# Reshaping a minibinder against Protein S100-B

A phenylalanine near the end of the last helix of Protein S100-B, the target, offered a broad aromatic surface beside a stretch of mostly nonpolar side chains. A 69-residue minibinder was modelled against this site, meeting it with its first two helices.

Target sequence: MSELEKAMIAIIEAFHQYSGKEGDKHKLKKSELKELINNELSHFLGEIKDQETVDKVMEALDCDGDAECDFQEFVAFIAMVTAACHEFFEQE

Starting binder: SMQRLFNFFERHVLRSLSMPPKTAKLNIIITLLIFENIIDNMPEESEKDKEKMKKRAKRLADRVMKEVQ

Predicted complex (target, then binder):
Amino acid sequence: MSELEKAMIAIIEAFHQYSGKEGDKHKLKKSELKELINNELSHFLGEIKDQETVDKVMEALDCDGDAECDFQEFVAFIAMVTAACHEFFEQE
Amino acid sequence: SMQRLFNFFERHVLRSLSMPPKTAKLNIIITLLIFENIIDNMPEESEKDKEKMKKRAKRLADRVMKEVQ
């Protein structure tokens, strides 16, 4: 398995680890998304402490309007974080 | 330098103007979070200068957010 494939599996495993703690095991609630960001993405995004920021992130990625994040929405979120980080890392 | 980082922030946020509204909003929020985190962790910049730069970034983000709605 290539390093790229390993990274993709890690994305899948991170989603599974945090989804389904409350209700639908195939979707992330706001609290689960906040926990995932703070535990797994803090070097990139910093620690999110305020509810308003979590609400804004969830609203922006929630295509269905159910206030939960499915896997496809999560992958899009990861892609956008990666693209933004690439921009900042490349100028260094 | 913080100014060079701001120039990259500005360019990336302005790309939101060519995106669908929901995608644009997410791009603005994520880019601002990343920029603020980088600024906060710069070792040789004063806290006053960091806060000034973060306010500048937030003003630009807010302006672009209004345009993509």

All structures and outcomes here are computed predictions, plausible but never checked by measurement. Each variant was made from the working design, the best binder up to that point, and was compared with it.

## 1. Positions 8 and 27

Isoleucine in place of Phe8, with histidine in place of Asn27, was computed to be favorable. On binder helix 1, Phe8 had rested against the target's Phe88 and Gln91, whereas Ile8 met Glu87 and Phe88. On helix 2, His27 only grazed the target's Met80, against which asparagine had packed. These contacts did not clearly explain the gain. Both replacements entered the working design.

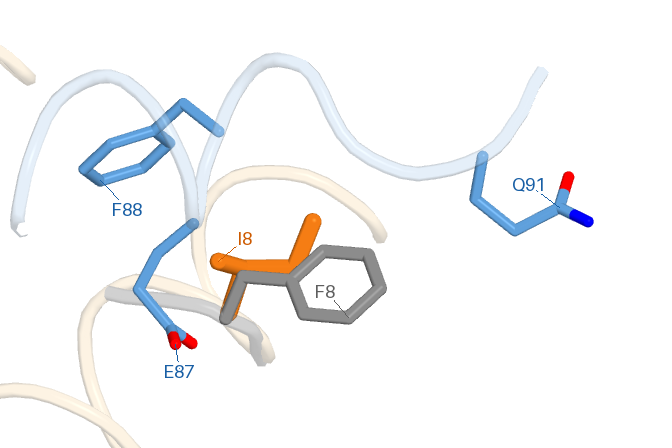
Isoleucine (orange) in place of Phe8 (gray), with target Glu87, Phe88 and Gln91 in blue. These views use one predicted model apiece and draw its polar contacts as dashes; the text counts only contacts that most of the models share.

## 2. Positions 26 and 30

Tyrosine in place of Leu26 and phenylalanine in place of Ile30 were computed to be strongly unfavorable. Tyr26 formed a hydrogen bond to the backbone of the target's Ala60 but lost Met80. Phe30 kept the target's Phe77 while trading Met80 and Val81 for Val57 and Leu61. The two rings on helix 2 may have fitted this nonpolar patch less well than the smaller, branched chains.

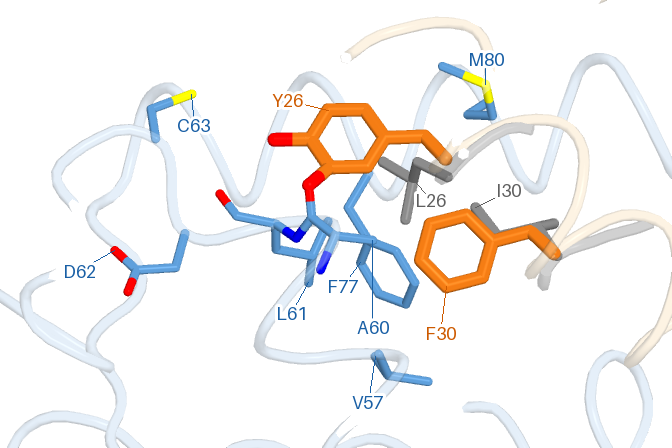
Tyrosine in place of Leu26 and phenylalanine in place of Ile30, with target Ala60, Leu61, Phe77 and Met80.

## 3. Positions 26 and 30

With isoleucine in place of Leu26 and aspartate in place of Ile30, the computed effect was highly unfavorable. Ile26 retained leucine's partners, while Asp30 lost the target's Met80 and stayed against Phe77 and Val81. The cost of burying a carboxylate there probably outweighed new contacts made by the binder's Lys22 and Ile29.

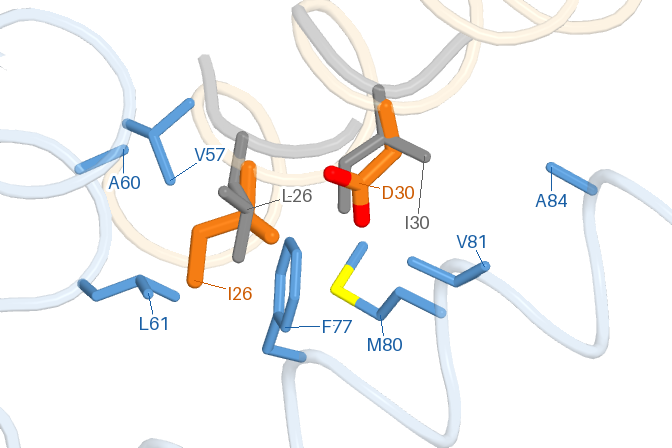
Isoleucine in place of Leu26 and aspartate in place of Ile30, with target Phe77, Met80 and Val81.

## 4. Positions 30 and 34

A variant carrying leucine in place of Ile30 and threonine in place of Ile34 was computed to be unfavorable. Leu30 added the target's Leu45 to the existing contacts, but Thr34, one helical turn along, lost it. The binder's Asn37 also gave up its hydrogen bond to the backbone of target Phe44. Smaller and more polar than isoleucine, threonine may have covered this surface poorly.

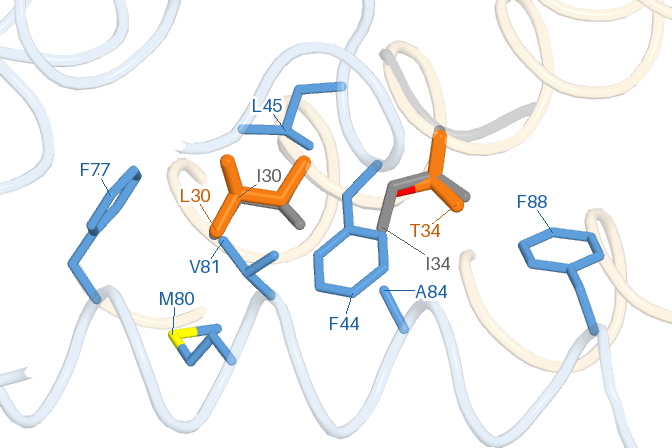
Leucine in place of Ile30 and threonine in place of Ile34, with target Phe44, Leu45 and Met80.

## 5. Positions 5 and 31

Proline in place of Leu5 and phenylalanine in place of Thr31 gave a favorable prediction. Pro5 settled against the target's Phe88, which leucine had only brushed. Thr31 had met Phe88 alone, but Phe31 also reached the target's Ala84 and Glu87. Nearby, the binder's His12 exchanged contact with Ala84 for a hydrogen bond to Glu87. Fuller coverage around Phe88 plausibly helped, and both replacements were carried forward.

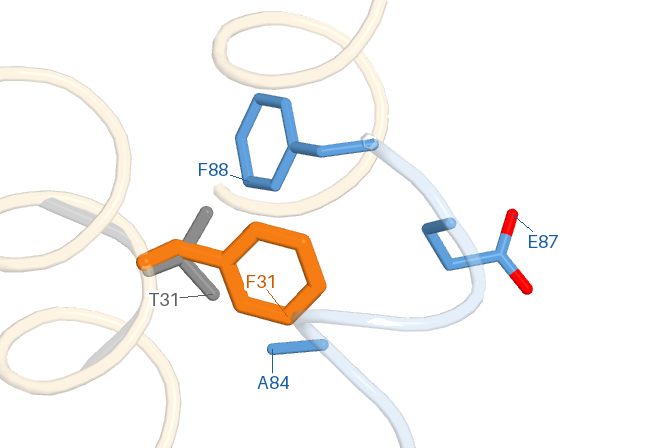
Phenylalanine in place of Thr31, with target Ala84, Glu87 and Phe88.

## 6. Positions 8 and 12

Leucine in place of Ile8, with glutamate in place of His12, was computed to be roughly neutral. Leu8 kept the target's Glu87 and Phe88 and added Gln91. Glu12 lost histidine's hydrogen bond to Glu87 and set a second negative charge beside it. The effects may have cancelled, or both may have been small. The working design stayed unchanged.

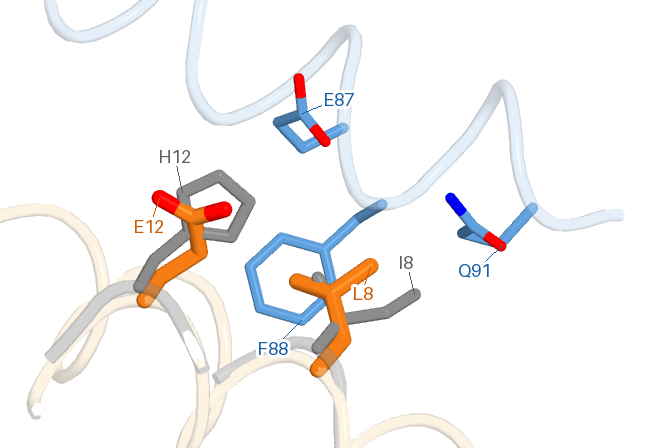
Leucine in place of Ile8 and glutamate in place of His12, with target Glu87, Phe88 and Gln91.

## 7. Positions 30 and 58

The computed result was unfavorable for methionine in place of Ile30 and alanine in place of Lys58. On binder helix 3, Ala58 removed a positive charge near the target's Lys56 and made no lasting contact. Met30 exchanged the target's Val81 for Val57. Since easing repulsion should help, the flexible methionine seemed the likelier liability, though it was not tested alone.

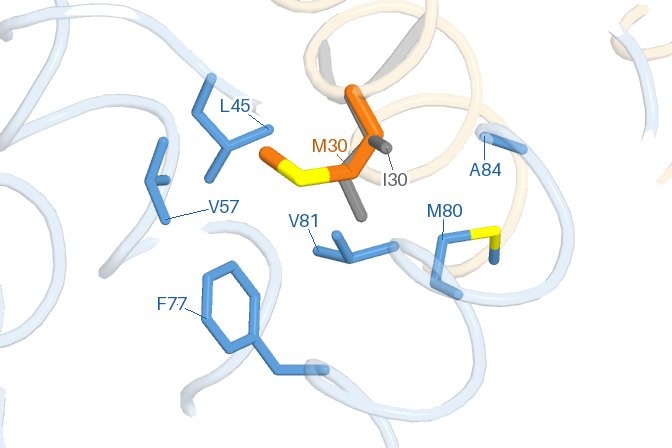
Methionine in place of Ile30, with target Val57, Phe77, Met80 and Val81.

## 8. Positions 22 and 34

Phenylalanine in place of Lys22 and threonine in place of Ile34 were computed to be very unfavorable. Early in helix 2, Lys22 had touched the target's Ala60 and hydrogen-bonded to the backbone of Asp62. Phe22 lay against Leu61 and Cys63 instead, without that bond. Thr34 again lost the target's Leu45, so the helix was probably loosened at two separate points.

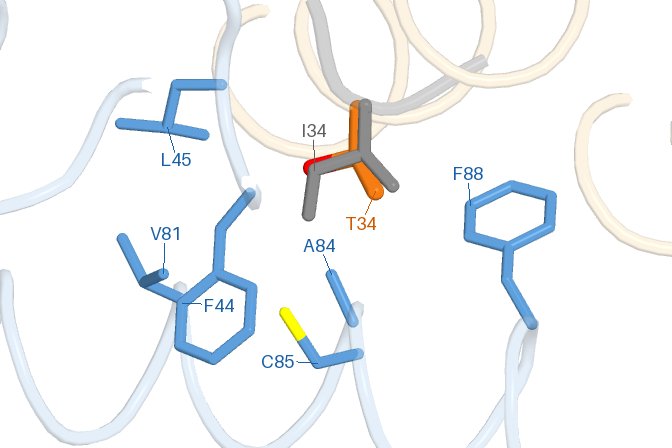
Threonine in place of Ile34, with target Leu45, Ala84 and Phe88.

## 9. Positions 12 and 27

Glutamine in place of His12, together with asparagine in place of His27, was computed to be favorable. Gln12 stayed against the target's Glu87, though without histidine's hydrogen bond. Asn27, a return to the starting residue, restored packing against the target's Met80. That closer fit may have mattered more than the lost bond. The working design took on both replacements.

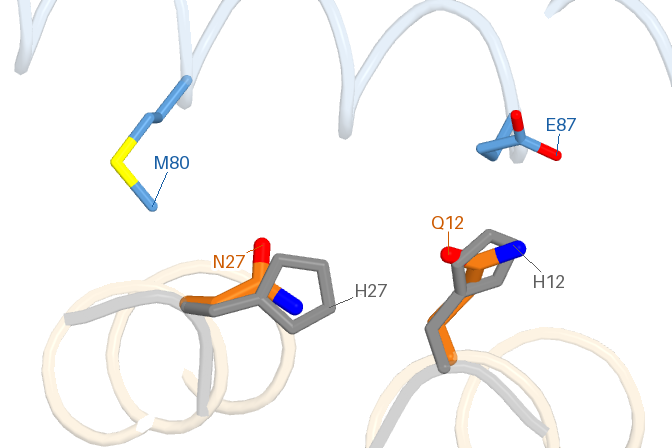
Glutamine in place of His12 and asparagine in place of His27, with target Met80 and Glu87.

## 10. Positions 27 and 35

Aspartate in place of Asn27 and tryptophan in place of Phe35 drew an unfavorable prediction. Asp27 still met the target's Met80, but brought a charge to that nonpolar side chain. Trp35, on helix 2, scarcely reached the target's Phe88, where phenylalanine had packed, and the binder's Leu33 lost target Thr53. Either replacement could have been responsible.

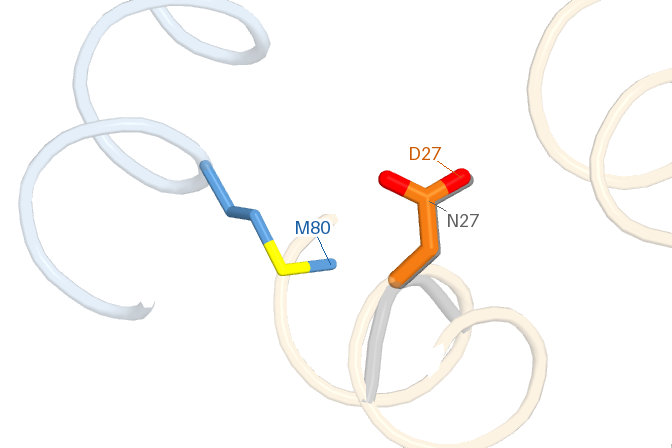
Aspartate in place of Asn27, with target Met80.

## 11. Positions 5 and 37

With methionine in place of Pro5 and phenylalanine in place of Asn37, the variant was computed to be unfavorable. Met5 only skimmed proline's partner, the target's Phe88. Late in helix 2, Asn37 had hydrogen-bonded to the backbone of the target's His43 and Phe44. Phe37 packed in the same area, but its ring could not supply those bonds, a likely cost.

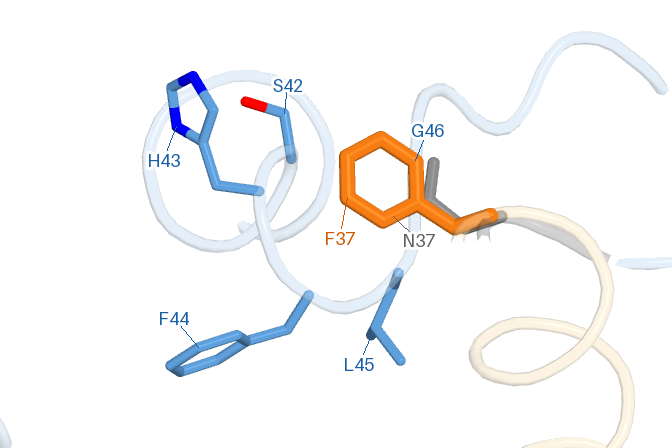
Phenylalanine in place of Asn37, with target His43, Phe44, Leu45 and Gly46.

## 12. Positions 5 and 34

Leucine in place of Pro5 and proline in place of Ile34 were computed to be strongly unfavorable. Leu5 maintained contact with the target's Phe88. Pro34 lost the target's Ala84, and the binder's Asn37 lost its bond to target Phe44. Proline lacks a backbone amide hydrogen, so it is often tolerated near a helix's start, as at position 5, but it probably strained helix 2 this far along.

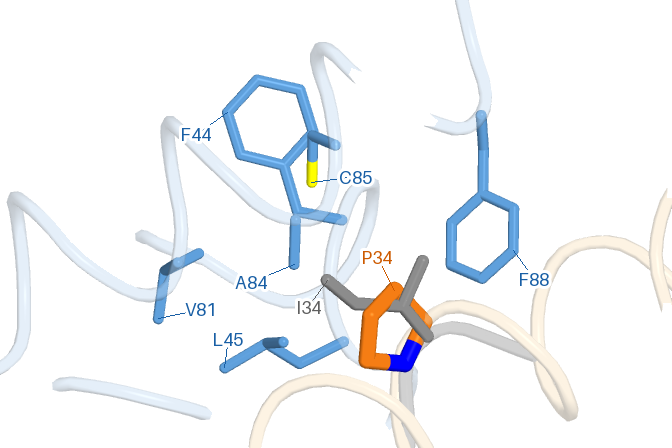
Proline in place of Ile34, with target Phe44, Leu45, Ala84 and Phe88.

## 13. Positions 26 and 30

For isoleucine in place of Leu26 and lysine in place of Ile30, the computed outcome was highly unfavorable. Both original residues had packed against the target's Phe77 and Met80. The variant could not be placed reliably on the target, leaving no new contacts to interpret. As with aspartate, a charge at position 30 was a plausible cause, although Ile26 accompanied both.

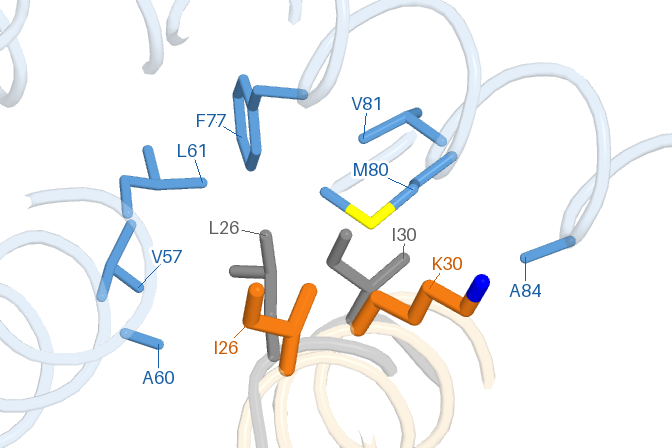
Isoleucine in place of Leu26 and lysine in place of Ile30, with target Leu61, Phe77 and Met80.

## 14. Positions 5 and 31

Tryptophan in place of Pro5, with arginine in place of Phe31, was computed to be very unfavorable. Trp5 still lay against the target's Phe88. Arg31 kept the target's Ala84 and formed a salt bridge with Glu87 but lost Phe88, while the binder's Ile8 lost Glu87. The charge pair may have been poor compensation for aromatic packing.

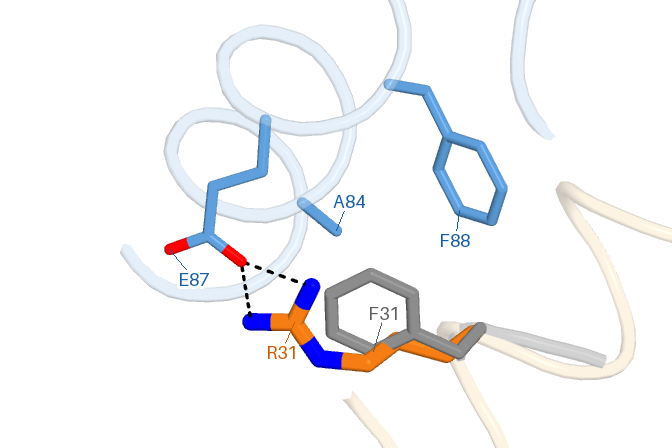
Arginine in place of Phe31, with target Ala84, Glu87 and Phe88.

## 15. Positions 26 and 34

Valine in place of Leu26 and tyrosine in place of Ile34 were unfavorable in the model. The shorter Val26 no longer reached the target's Phe77. Tyr34 added the target's Phe44 and Cys85, but the binder's Phe9 and Asn27 lost their packing and Lys22 its hydrogen bond. The bulky ring may have shifted the binder, gaining local contact at a wider cost.

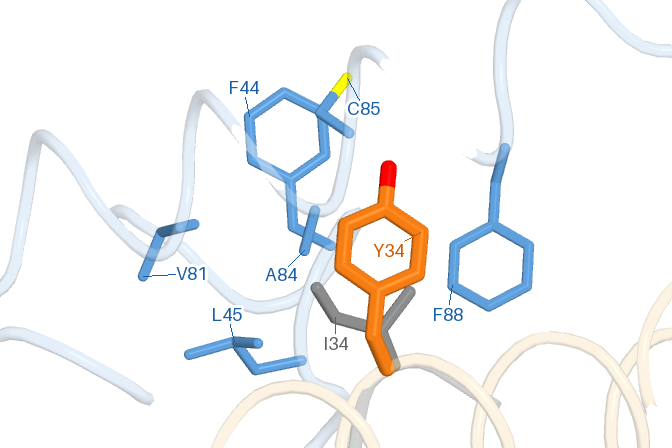
Tyrosine in place of Ile34, with target Phe44, Leu45, Cys85 and Phe88.

## 16. Positions 8 and 25

Tyrosines in place of Ile8 and Lys25 were computed to be strongly unfavorable. Tyr8 kept isoleucine's partners, adding a hydrogen bond to the target's Glu87 and contact with Gln91. On helix 2, Tyr25 hardly met the target, much like lysine, and the binder's Ile29 lost target Val57. These contacts did not account for so large a setback.

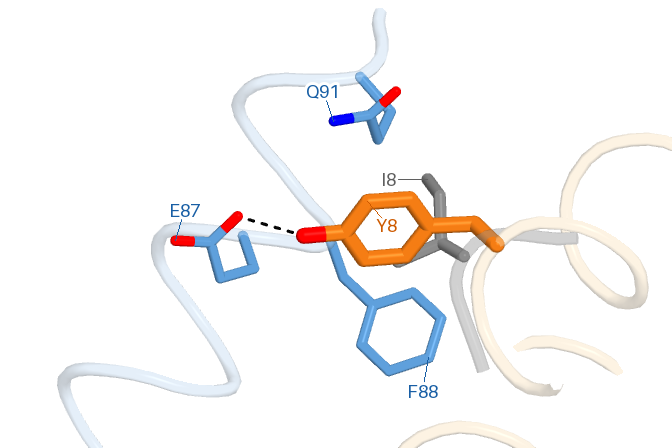
Tyrosine in place of Ile8, with target Glu87, Phe88 and Gln91.

## The resulting design

Variant 9 was the best overall, computed to be far more favorable than the starting binder. It differed from the start by Pro5, Ile8, Gln12 and Phe31.

Final sequence: SMQRPFNIFERQVLRSLSMPPKTAKLNIIIFLLIFENIIDNMPEESEKDKEKMKKRAKRLADRVMKEVQ

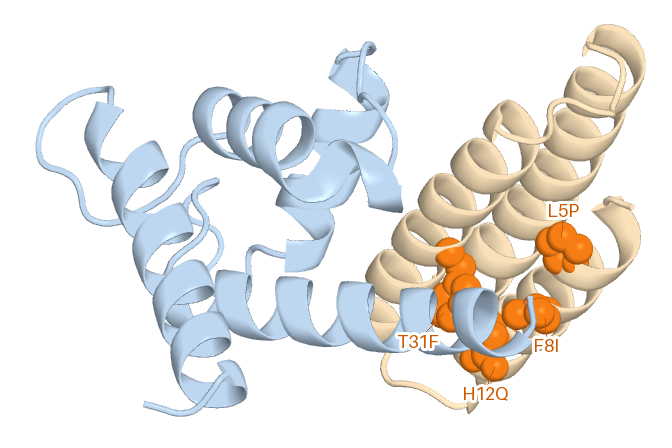
The final complex, with the target pale blue, the binder pale orange and side chains that differ from the start as orange spheres.

## What the target asked of a binder

The predictions favored branched, nonpolar side chains along binder helix 2: Leu26 and Ile30 against the target's Phe77 and Met80, and Ile34 spanning its Leu45, Ala84 and Phe88. They also favored surrounding Phe88 with the binder's Pro5, Ile8, Phe31 and Phe35. At the edges, the preferred binder residues were polar: Lys22 and Asn37 for hydrogen bonds to the target backbone, and neutral amides at positions 12 and 27.

Because replacements came in pairs, individual preferences remained inferences. Within that limit, the predictions argued against a charge at binder position 30, aromatic rings at 26 and 30 together, threonine, proline or tyrosine at 34, arginine at 31, and phenylalanine at the hydrogen-bonding positions 22 and 37.